Scientist: Let's look at how a 67-residue minibinder sits on a recombinase zinc beta ribbon domain-containing protein from Micromonosporaceae, possibly just one domain of it.

The target is: MGIMVTAQPRGSRSDPYFLRGLLYCGERRLVPVYSARSARYYACPNLRCRRLLVLAEEIEQLVWGRYVQLNADAADTVSRDRRRDALLTVLQGVRIGASLNDLDFSWRD

The starting design is: SMSELEVAKWALDTAEKMPDVKDAVEEIERKVPDLPSSIKNAIDVFKEKGDDDQFLAALEYYLSQLQ

Modelled complex:
Amino acid sequence: MGIMVTAQPRGSRSDPYFLRGLLYCGERRLVPVYSARSARYYACPNLRCRRLLVLAEEIEQLVWGRYVQLNADAADTVSRDRRRDALLTVLQGVRIGASLNDLDFSWRD
Amino acid sequence: SMSELEVAKWALDTAEKMPDVKDAVEEIERKVPDLPSSIKNAIDVFKEKGDDDQFLAALEYYLSQLQ
């Protein structure tokens, strides 16, 4: 039996961008920036967007923190690489307003 | 004069070569008085936040979308 390799980060379970496809700036869905830089970013595809880049770790901490606040029991058993799966069960998306202090969560159900 | 792609490549190269992005921004604004709006926006964000890495990341992302 060989070791299962999850070496492709883009879209895989090991992809650190666990909010991919869930973040919005206005009507535009943000996309991961896969680059060699140490900091990770979600980016707006509208190149005229005044925000353009959102620091991935910051928005990820804010969104996960909200999930934990609302789903404390479920969150206790979720490892970091399973956060996306957990979020997808309850979250349709997050719209970022004027700043990262202005998040509009669209919850399922 | 320079195309949007040529400006983006030159701006990123300039910012990577200089020790401080603040100095690179001054050079970019001096050399190219009619900058593409995306680069103007990246400069405005840099002047507000002072984040060198984020400025470089913004130019890199912009360039990747032009190619």
């Amino acid at each position: 039996m060989g070791i299962m390799v999850t070496a492709q980060p883009r879209g895989s379970r090991s992809d650190p961008y666990f909010l991919r496809g869930l973040l919005y700036c206005g009507e535009r869905r943000l996309v991961p920036v896969y680059s060699a830089r140490s900091a990770r970013y979600y980016a707006c595809p509208n190149l005229r967007c005044r925000r353009l880049l959102v620091l991935a770790e910051e928005i990820e901490q804010l969104v996960w923190g909200r999930y934990v606040q609302l789903n404390a029991d479920a969150a206790d058993t979720v490892s970091r690489d399973r956060r996306r799966d957990a979020l997808l069960t309850v979250l349709q998306g997050v719209r970022i307003g004027a700043s990262l202090n202005d998040l509009d969560f669209s919850w399922r159900d | 004069s320079m195309s949007e792609l040529e400006v983006a490549k030159w701006a990123l190269d300039t910012a990577e070569k200089m020790p401080d992005v603040k100095d690179a921004v001054e050079e970019i604004e001096r050399k190219v008085p009619d900058l593409p709006s995306s680069i103007k926006n990246a400069i405005d964000v840099f002047k507000e936040k002072g984040d060198d890495d984020q400025f470089l990341a913004a130019l890199e992302y912009y360039l990747s979308q032009l190619q």

Colleague: All structures and binding effects here are inferred by computation, not observed. The target offers mostly loops and short strands. From the binder's fourth helix, Tyr61 nestles among target Val33, Ala43, Cys44, Leu47, Leu52 and Leu53. Binder Tyr62 and Gln65 rest on target Leu47, and binder Gln54 and Ala57 on target Tyr41. Binder Glu16, Asp53 and Glu60 form salt bridges with target Arg37, while the third helix meets the target's Leu47–Arg50 loop.

Scientist: Call the best design so far the template, with each edit made on it. Would the E60D variant hurt the binder's grip?

Colleague: No, predicted binding holds about steady, and the template stays. The shorter acid still pairs with target Arg37. Binder Asp53 loses its bridge to that arginine, while binder Ser37 gains a hydrogen bond to target Arg48, perhaps an even trade.

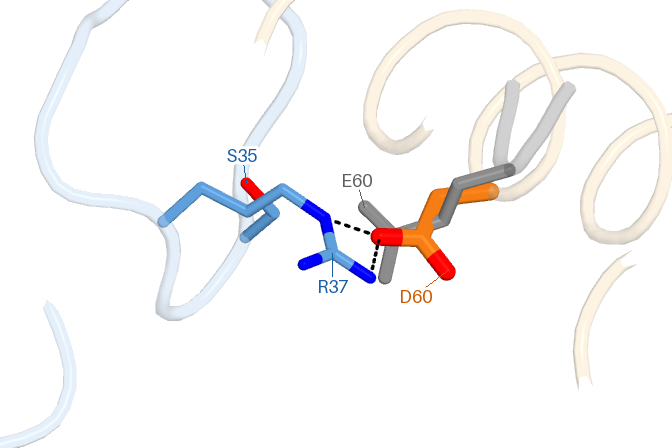
E60D beside target Ser35 and Arg37, with the old side chain gray, the new one orange and target residues blue. These views use one predicted model apiece and draw its polar contacts as dashes; the description keeps to bonds found in a majority of the models.

Scientist: Should A58L go into the affinity-maturation round?

Colleague: No, it seems to undermine predicted binding. Binder Ala58, in the fourth helix, only grazes target Leu52 and Leu53. With leucine there is no reliable docked arrangement, so I infer that the gap is too tight for it.

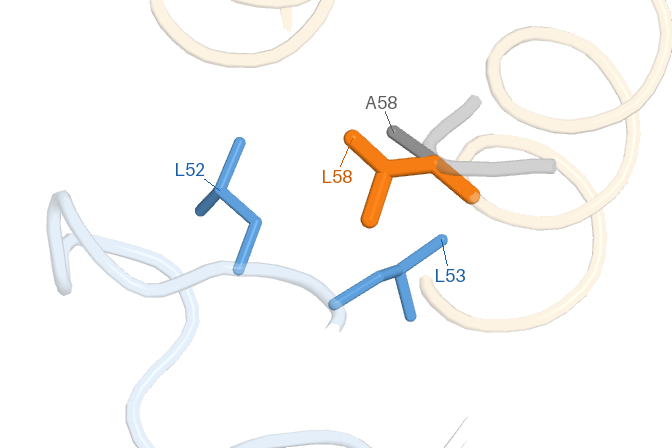
A58L with target Leu52 and Leu53.

Scientist: Does D53E+S64R bring about stronger binding than the template's?

Colleague: Yes, stronger binding is predicted, and this becomes the template. Binder Glu53 keeps the bridge to target Arg37 but gives up the hydrogen bond to target Tyr41. Binder Ser64 had no lasting partner, whereas the longer arginine reaches the backbone of target Tyr34. This variant alone can't divide the credit.

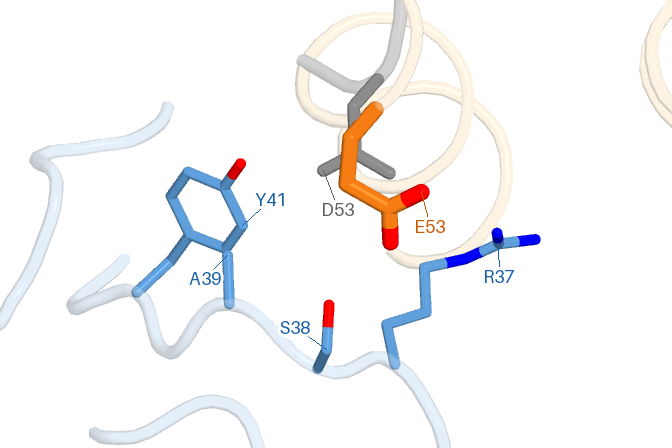
D53E with target Arg37, Ser38, Ala39 and Tyr41.

Scientist: Is E60D+R64Y likely to make the binder stickier?

Colleague: No, it is predicted to be less sticky. Binder Asp60 still pairs with target Arg37, but Tyr64 loses the bond to target Tyr34 and merely brushes target Arg10. Despite some new packing, binder Glu53 loses its bridge, and third-helix hydrogen bonds go too. E60D was neutral earlier, which casts suspicion on the tyrosine without isolating it.

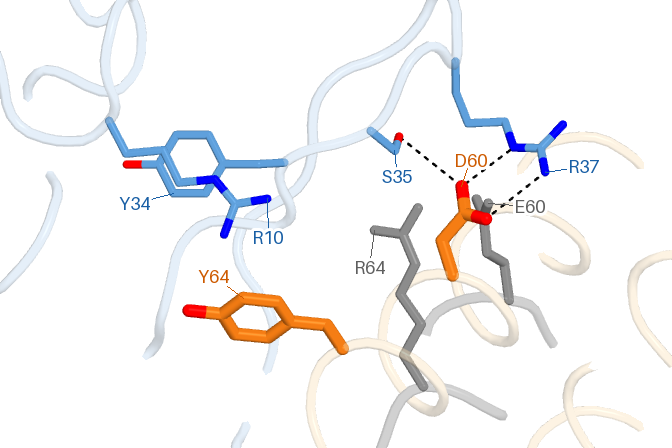
E60D+R64Y with target Arg10, Tyr34, Ser35 and Arg37.

Scientist: Would E16F+Q65M hurt the grip?

Colleague: Yes, predicted binding weakens greatly, with no trustworthy placement on the target. Glu16, in the binder's first helix, paired with target Arg37, and Gln65 lay against target Leu47. Both polar residues become hydrophobic, and either change could be responsible.

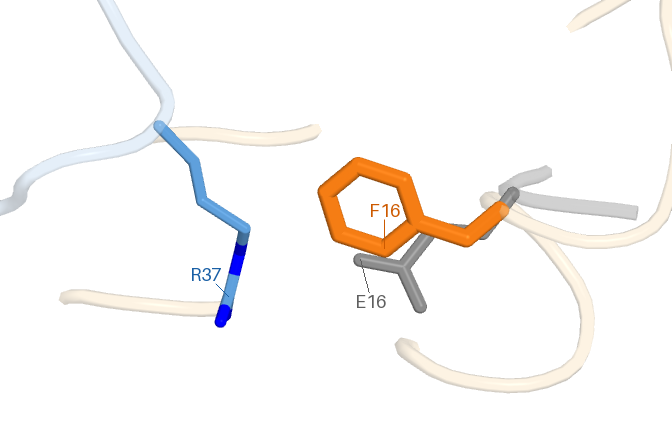
E16F with target Arg37.

Scientist: Should Y62E+Q65K go into the maturation round?

Colleague: No, it is predicted to undermine binding severely. Both binder residues covered target Leu47, and the variant finds no convincing fit. Charged groups may be poor company for that leucine, though I can't separate the edits.

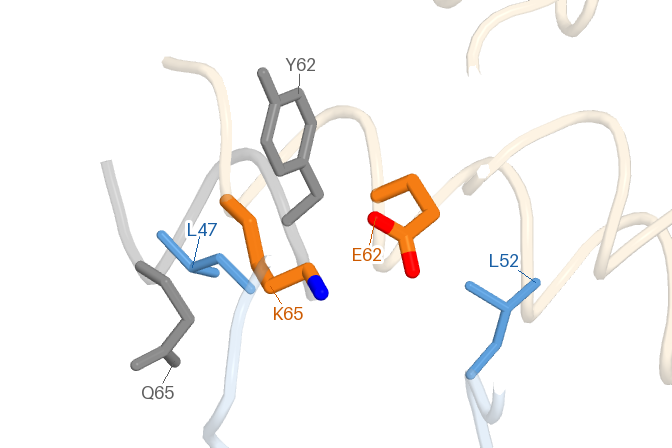
Y62E+Q65K with target Leu47 and Leu52.

Scientist: Does E53D give stronger binding than the template?

Colleague: No, modelled binding weakens. Binder Glu53 bridged to target Arg37, while aspartate here only skims target Tyr41. In this setting the extra reach seems useful, so Arg64 probably wasn't the whole of the earlier gain.

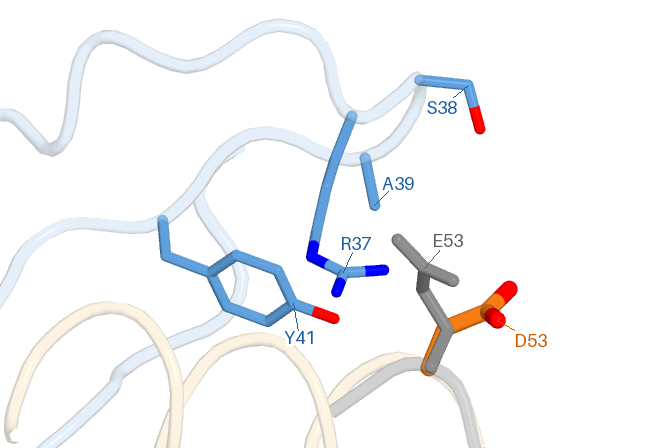
E53D with target Arg37, Ser38, Ala39 and Tyr41.

Scientist: Is E16I likely to make it stickier?

Colleague: No, likely less sticky by the predictions, and its placement becomes uncertain. Isoleucine can't replace binder Glu16's bridge to target Arg37. As with the phenylalanine variant, removing the charge or adding a greasy group to the first helix may be the trouble.

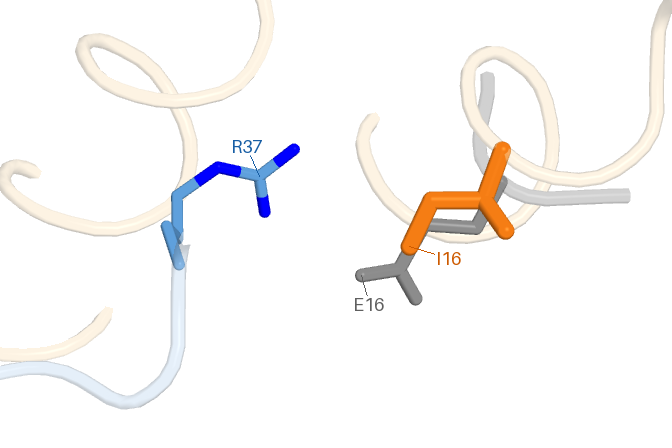
E16I with target Arg37.

Scientist: Would Y62V hurt the grip?

Colleague: No, it is expected to improve it, and Val62 joins the template. Valine still sits against target Leu47. Binder Leu66 now does too, and binder Tyr61 gains packing on target Cys44, although binder Ser38 loses its bond to the target Leu47 backbone. A smaller hydrophobic group may let the helix end settle closer.

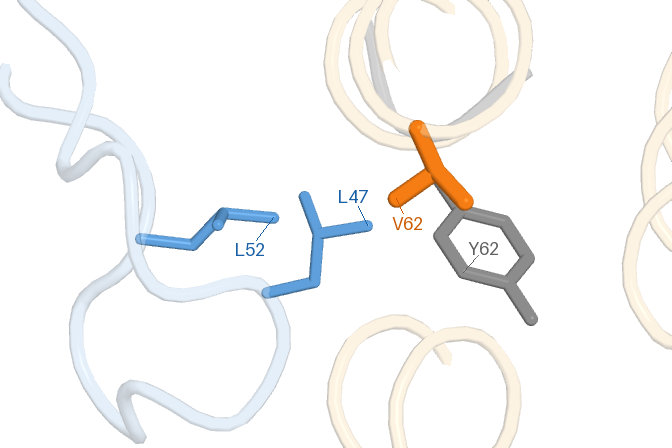
Y62V with target Leu47 and Leu52.

Scientist: Should N41W go into the maturation round?

Colleague: No, predicted binding falls sharply. Asn41, in the binder's third helix, hydrogen-bonded to the backbone of target Cys49. Tryptophan instead lies across target Arg48, Cys49 and Arg50. Broader contact doesn't help, perhaps because the big ring fits this loop awkwardly.

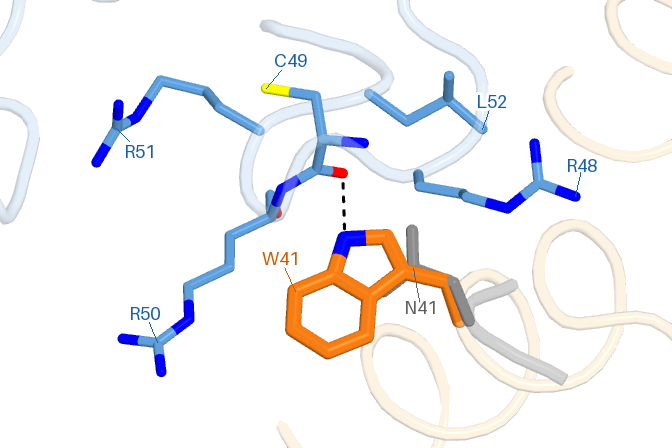
N41W with target Arg48, Cys49, Arg50, Arg51 and Leu52.

Scientist: Does Y61R bring about stronger binding?

Colleague: No, computed binding is far weaker, with no dependable complex. Binder Tyr61 filled the hydrophobic patch around target Val33, Ala43 and Leu47, and hydrogen-bonded to the target Cys44 backbone. Arginine would presumably bury a charge where a flat ring fitted.

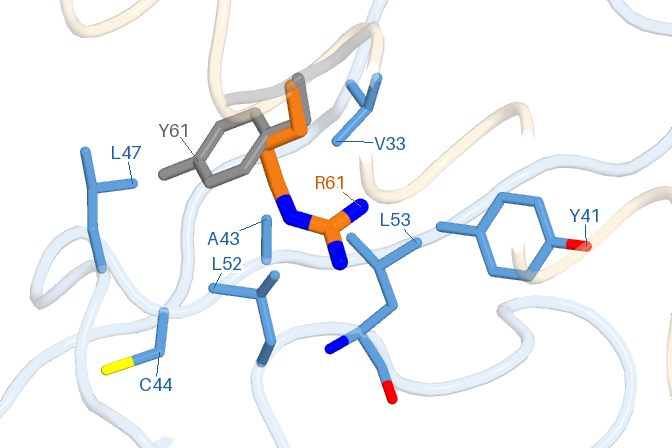
Y61R laid onto the earlier design's pose, with target Val33, Tyr41, Ala43, Cys44, Leu47, Leu52 and Leu53.

Scientist: Is L56I likely to make it stickier?

Colleague: No, it is predicted to be much less sticky, and no clear binding mode emerges. Binder Leu56 hardly meets target Arg37, so contacts don't explain this. Isoleucine branches close to the backbone and might disturb the fourth helix.

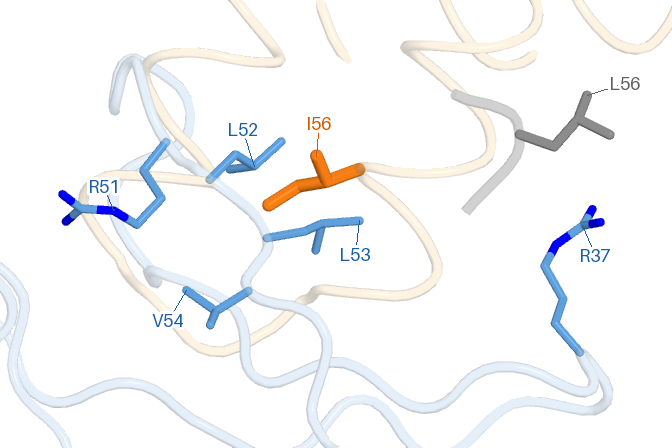
L56I laid onto the earlier design's pose, with target Arg37, Arg51, Leu52, Leu53 and Val54.

Scientist: Would E53R hurt the grip?

Colleague: Yes, it should weaken predicted binding. In this template, binder Glu53 only grazes target Arg37 and Tyr41. Arginine keeps just the faint touch on Tyr41, and binder Ala58 loses its packing on target Leu53. A positive charge near target Arg37 is plausibly unwelcome.

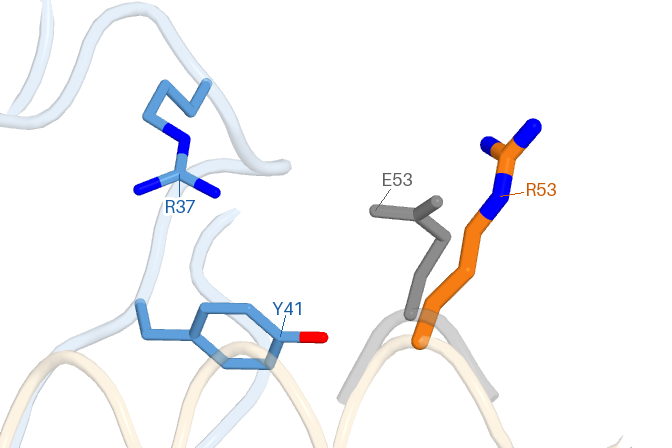
E53R with target Arg37 and Tyr41.

Scientist: Should E60V go into the maturation round?

Colleague: No, the expected loss of binding is large, and the variant has no settled position. Valine removes binder Glu60's bridge to target Arg37. Since aspartate kept the bridge and was tolerated on its own, charge seems to matter more than length here.

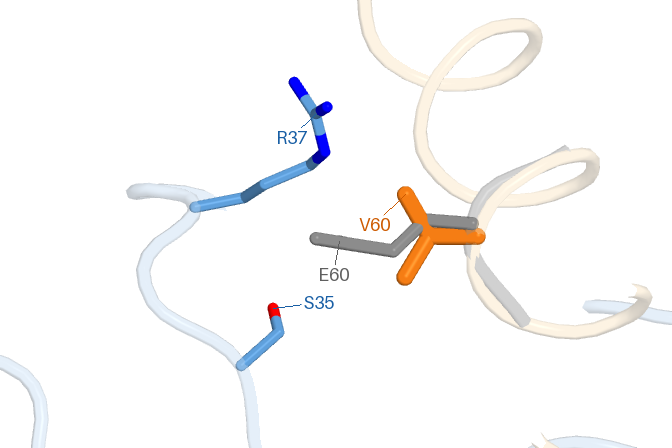
E60V laid onto the earlier design's pose, with target Ser35 and Arg37.

Scientist: Does N41I bring about stronger binding?

Colleague: No, predicted binding roughly matches the template, which stays. Binder Ile41 trades the hydrogen bond to target Cys49 for packing against target Arg48. That bond therefore looks dispensable, and tryptophan's problem was more likely its bulk.

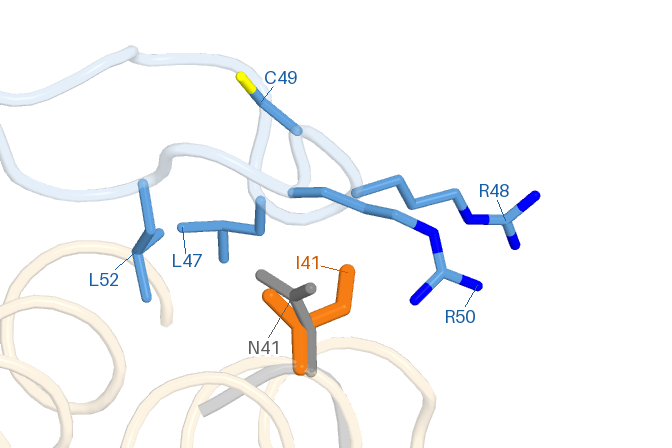
N41I with target Leu47, Arg48, Cys49, Arg50 and Leu52.

Scientist: Is Q54L likely to make it stickier?

Colleague: No, likely far less sticky in the model. Like binder Gln54, leucine rests on target Tyr41, and it adds contact with target Leu53. But binder Ala58 comes off that leucine, and binder Leu66 off target Leu47. The helix may be seated less well, and leucine lacks an amide for hydrogen bonding.

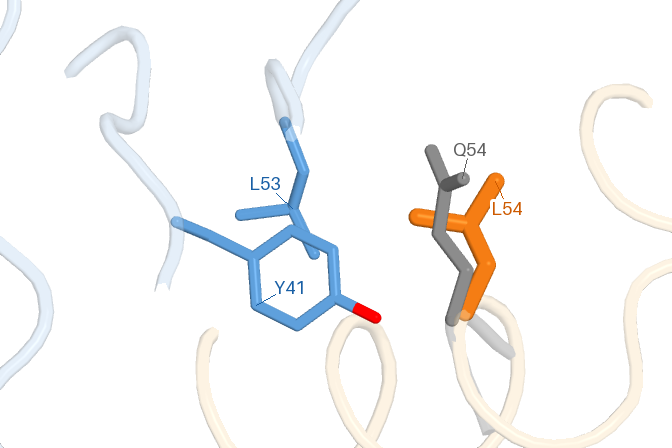
Q54L with target Tyr41 and Leu53.

Scientist: Would E53D hurt the grip on the present template?

Colleague: No, it is predicted to improve it greatly, and this becomes the template. Where glutamate made only glancing contact, binder Asp53 bridges to target Arg37 and hydrogen-bonds to target Tyr41, although binder Glu16 loses its bridge. The same edit did worse before Y62V, so Val62 may shift the helix enough to suit the shorter acid.

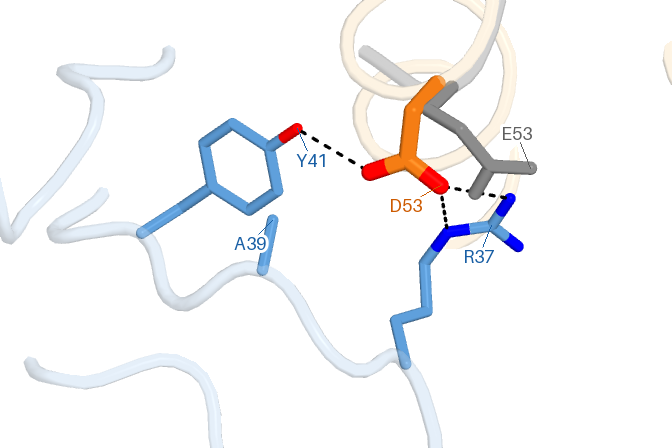
E53D with target Arg37, Ala39 and Tyr41.

Scientist: Should D53V+Q54V go into the maturation round?

Colleague: No, it seems to undermine predicted binding badly, leaving no credible docking. Binder Asp53 held target Arg37 and Tyr41, while binder Gln54 lay on Tyr41 and hydrogen-bonded to the target Leu53 backbone. Valine side chains can make none of these polar links, though each edit's share is unknown.

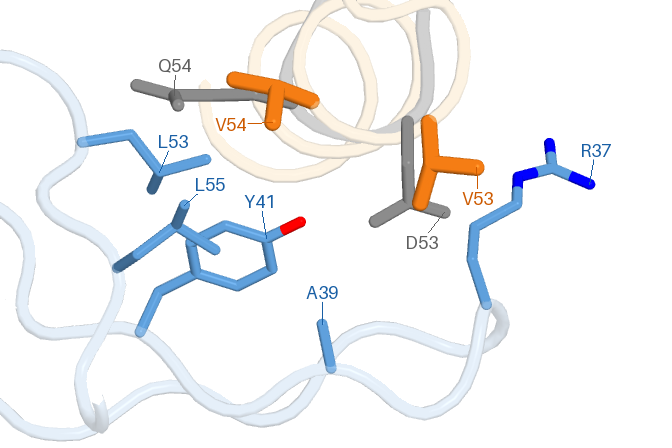
D53V+Q54V with target Arg37, Ala39, Tyr41, Leu53 and Leu55.

Scientist: Does Q54K+Y61F bring about stronger binding?

Colleague: No, computed binding is much weaker. Binder Lys54 stays on target Tyr41 but loses the bond to the target Leu53 backbone. Binder Phe61, lacking a hydroxyl, loses the bond to target Cys44 and shifts from target Leu52 and Leu53 toward Val31 and Pro45. Binder Glu16 regains its bridge to target Arg37, but Asp53 loses its own, and binder Glu4 parts from target Arg48. Neither edit can be blamed alone.

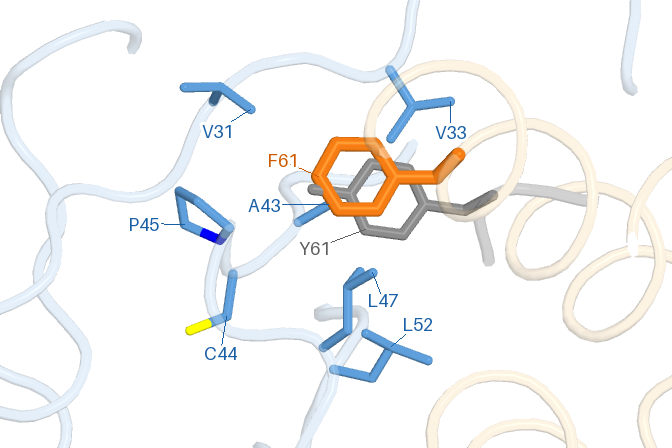
Y61F with target Val31, Val33, Ala43, Cys44, Pro45, Leu47 and Leu52.

Scientist: Which design comes out best overall?

Colleague: The one carrying Y62V+S64R, with position 53 back at aspartate. It is predicted to bind far better than the start, with a confidently modelled interface.

Its sequence is: SMSELEVAKWALDTAEKMPDVKDAVEEIERKVPDLPSSIKNAIDVFKEKGDDDQFLAALEYVLRQLQ

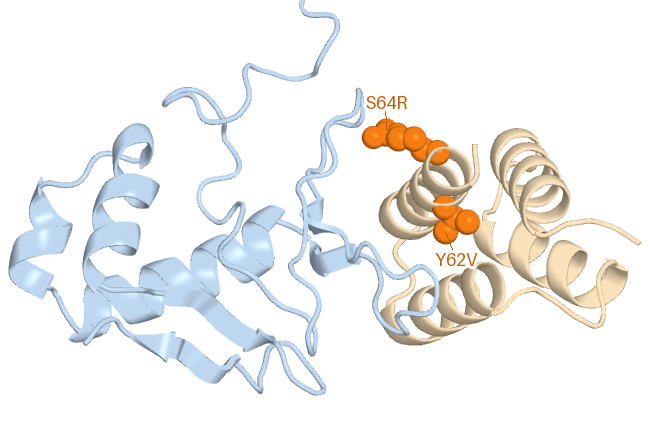
The final complex, with the target pale blue, the binder pale orange and side chains that differ from the start as orange spheres.

Scientist: So what does this target want from a binder?

Colleague: The predictions favor an interface carried by the fourth helix. Binder Tyr61 puts a ring in the hydrophobic patch and bonds to the target Cys44 backbone. Acids at binder positions 53 and 60 hold target Arg37, with aspartate preferred at 53 once valine occupies 62. Binder Gln54 supplies packing on target Tyr41 and an amide for the target Leu53 backbone, and Arg64 reaches the target Tyr34 backbone. Around target Leu47, the favored binder set is a compact Val62 with Gln65 and Leu66.

They also favor keeping binder Ala58 small and leaving Leu56 and Glu16 alone, even though Glu16's bridge is absent at the end. Binder position 41 accepts asparagine or isoleucine. The things to avoid are bulk at 41 or 58, a positive charge at 53 or 61, probably charges beside target Leu47, and hydrophobic replacements for the polar residues facing target Arg37 and Tyr41.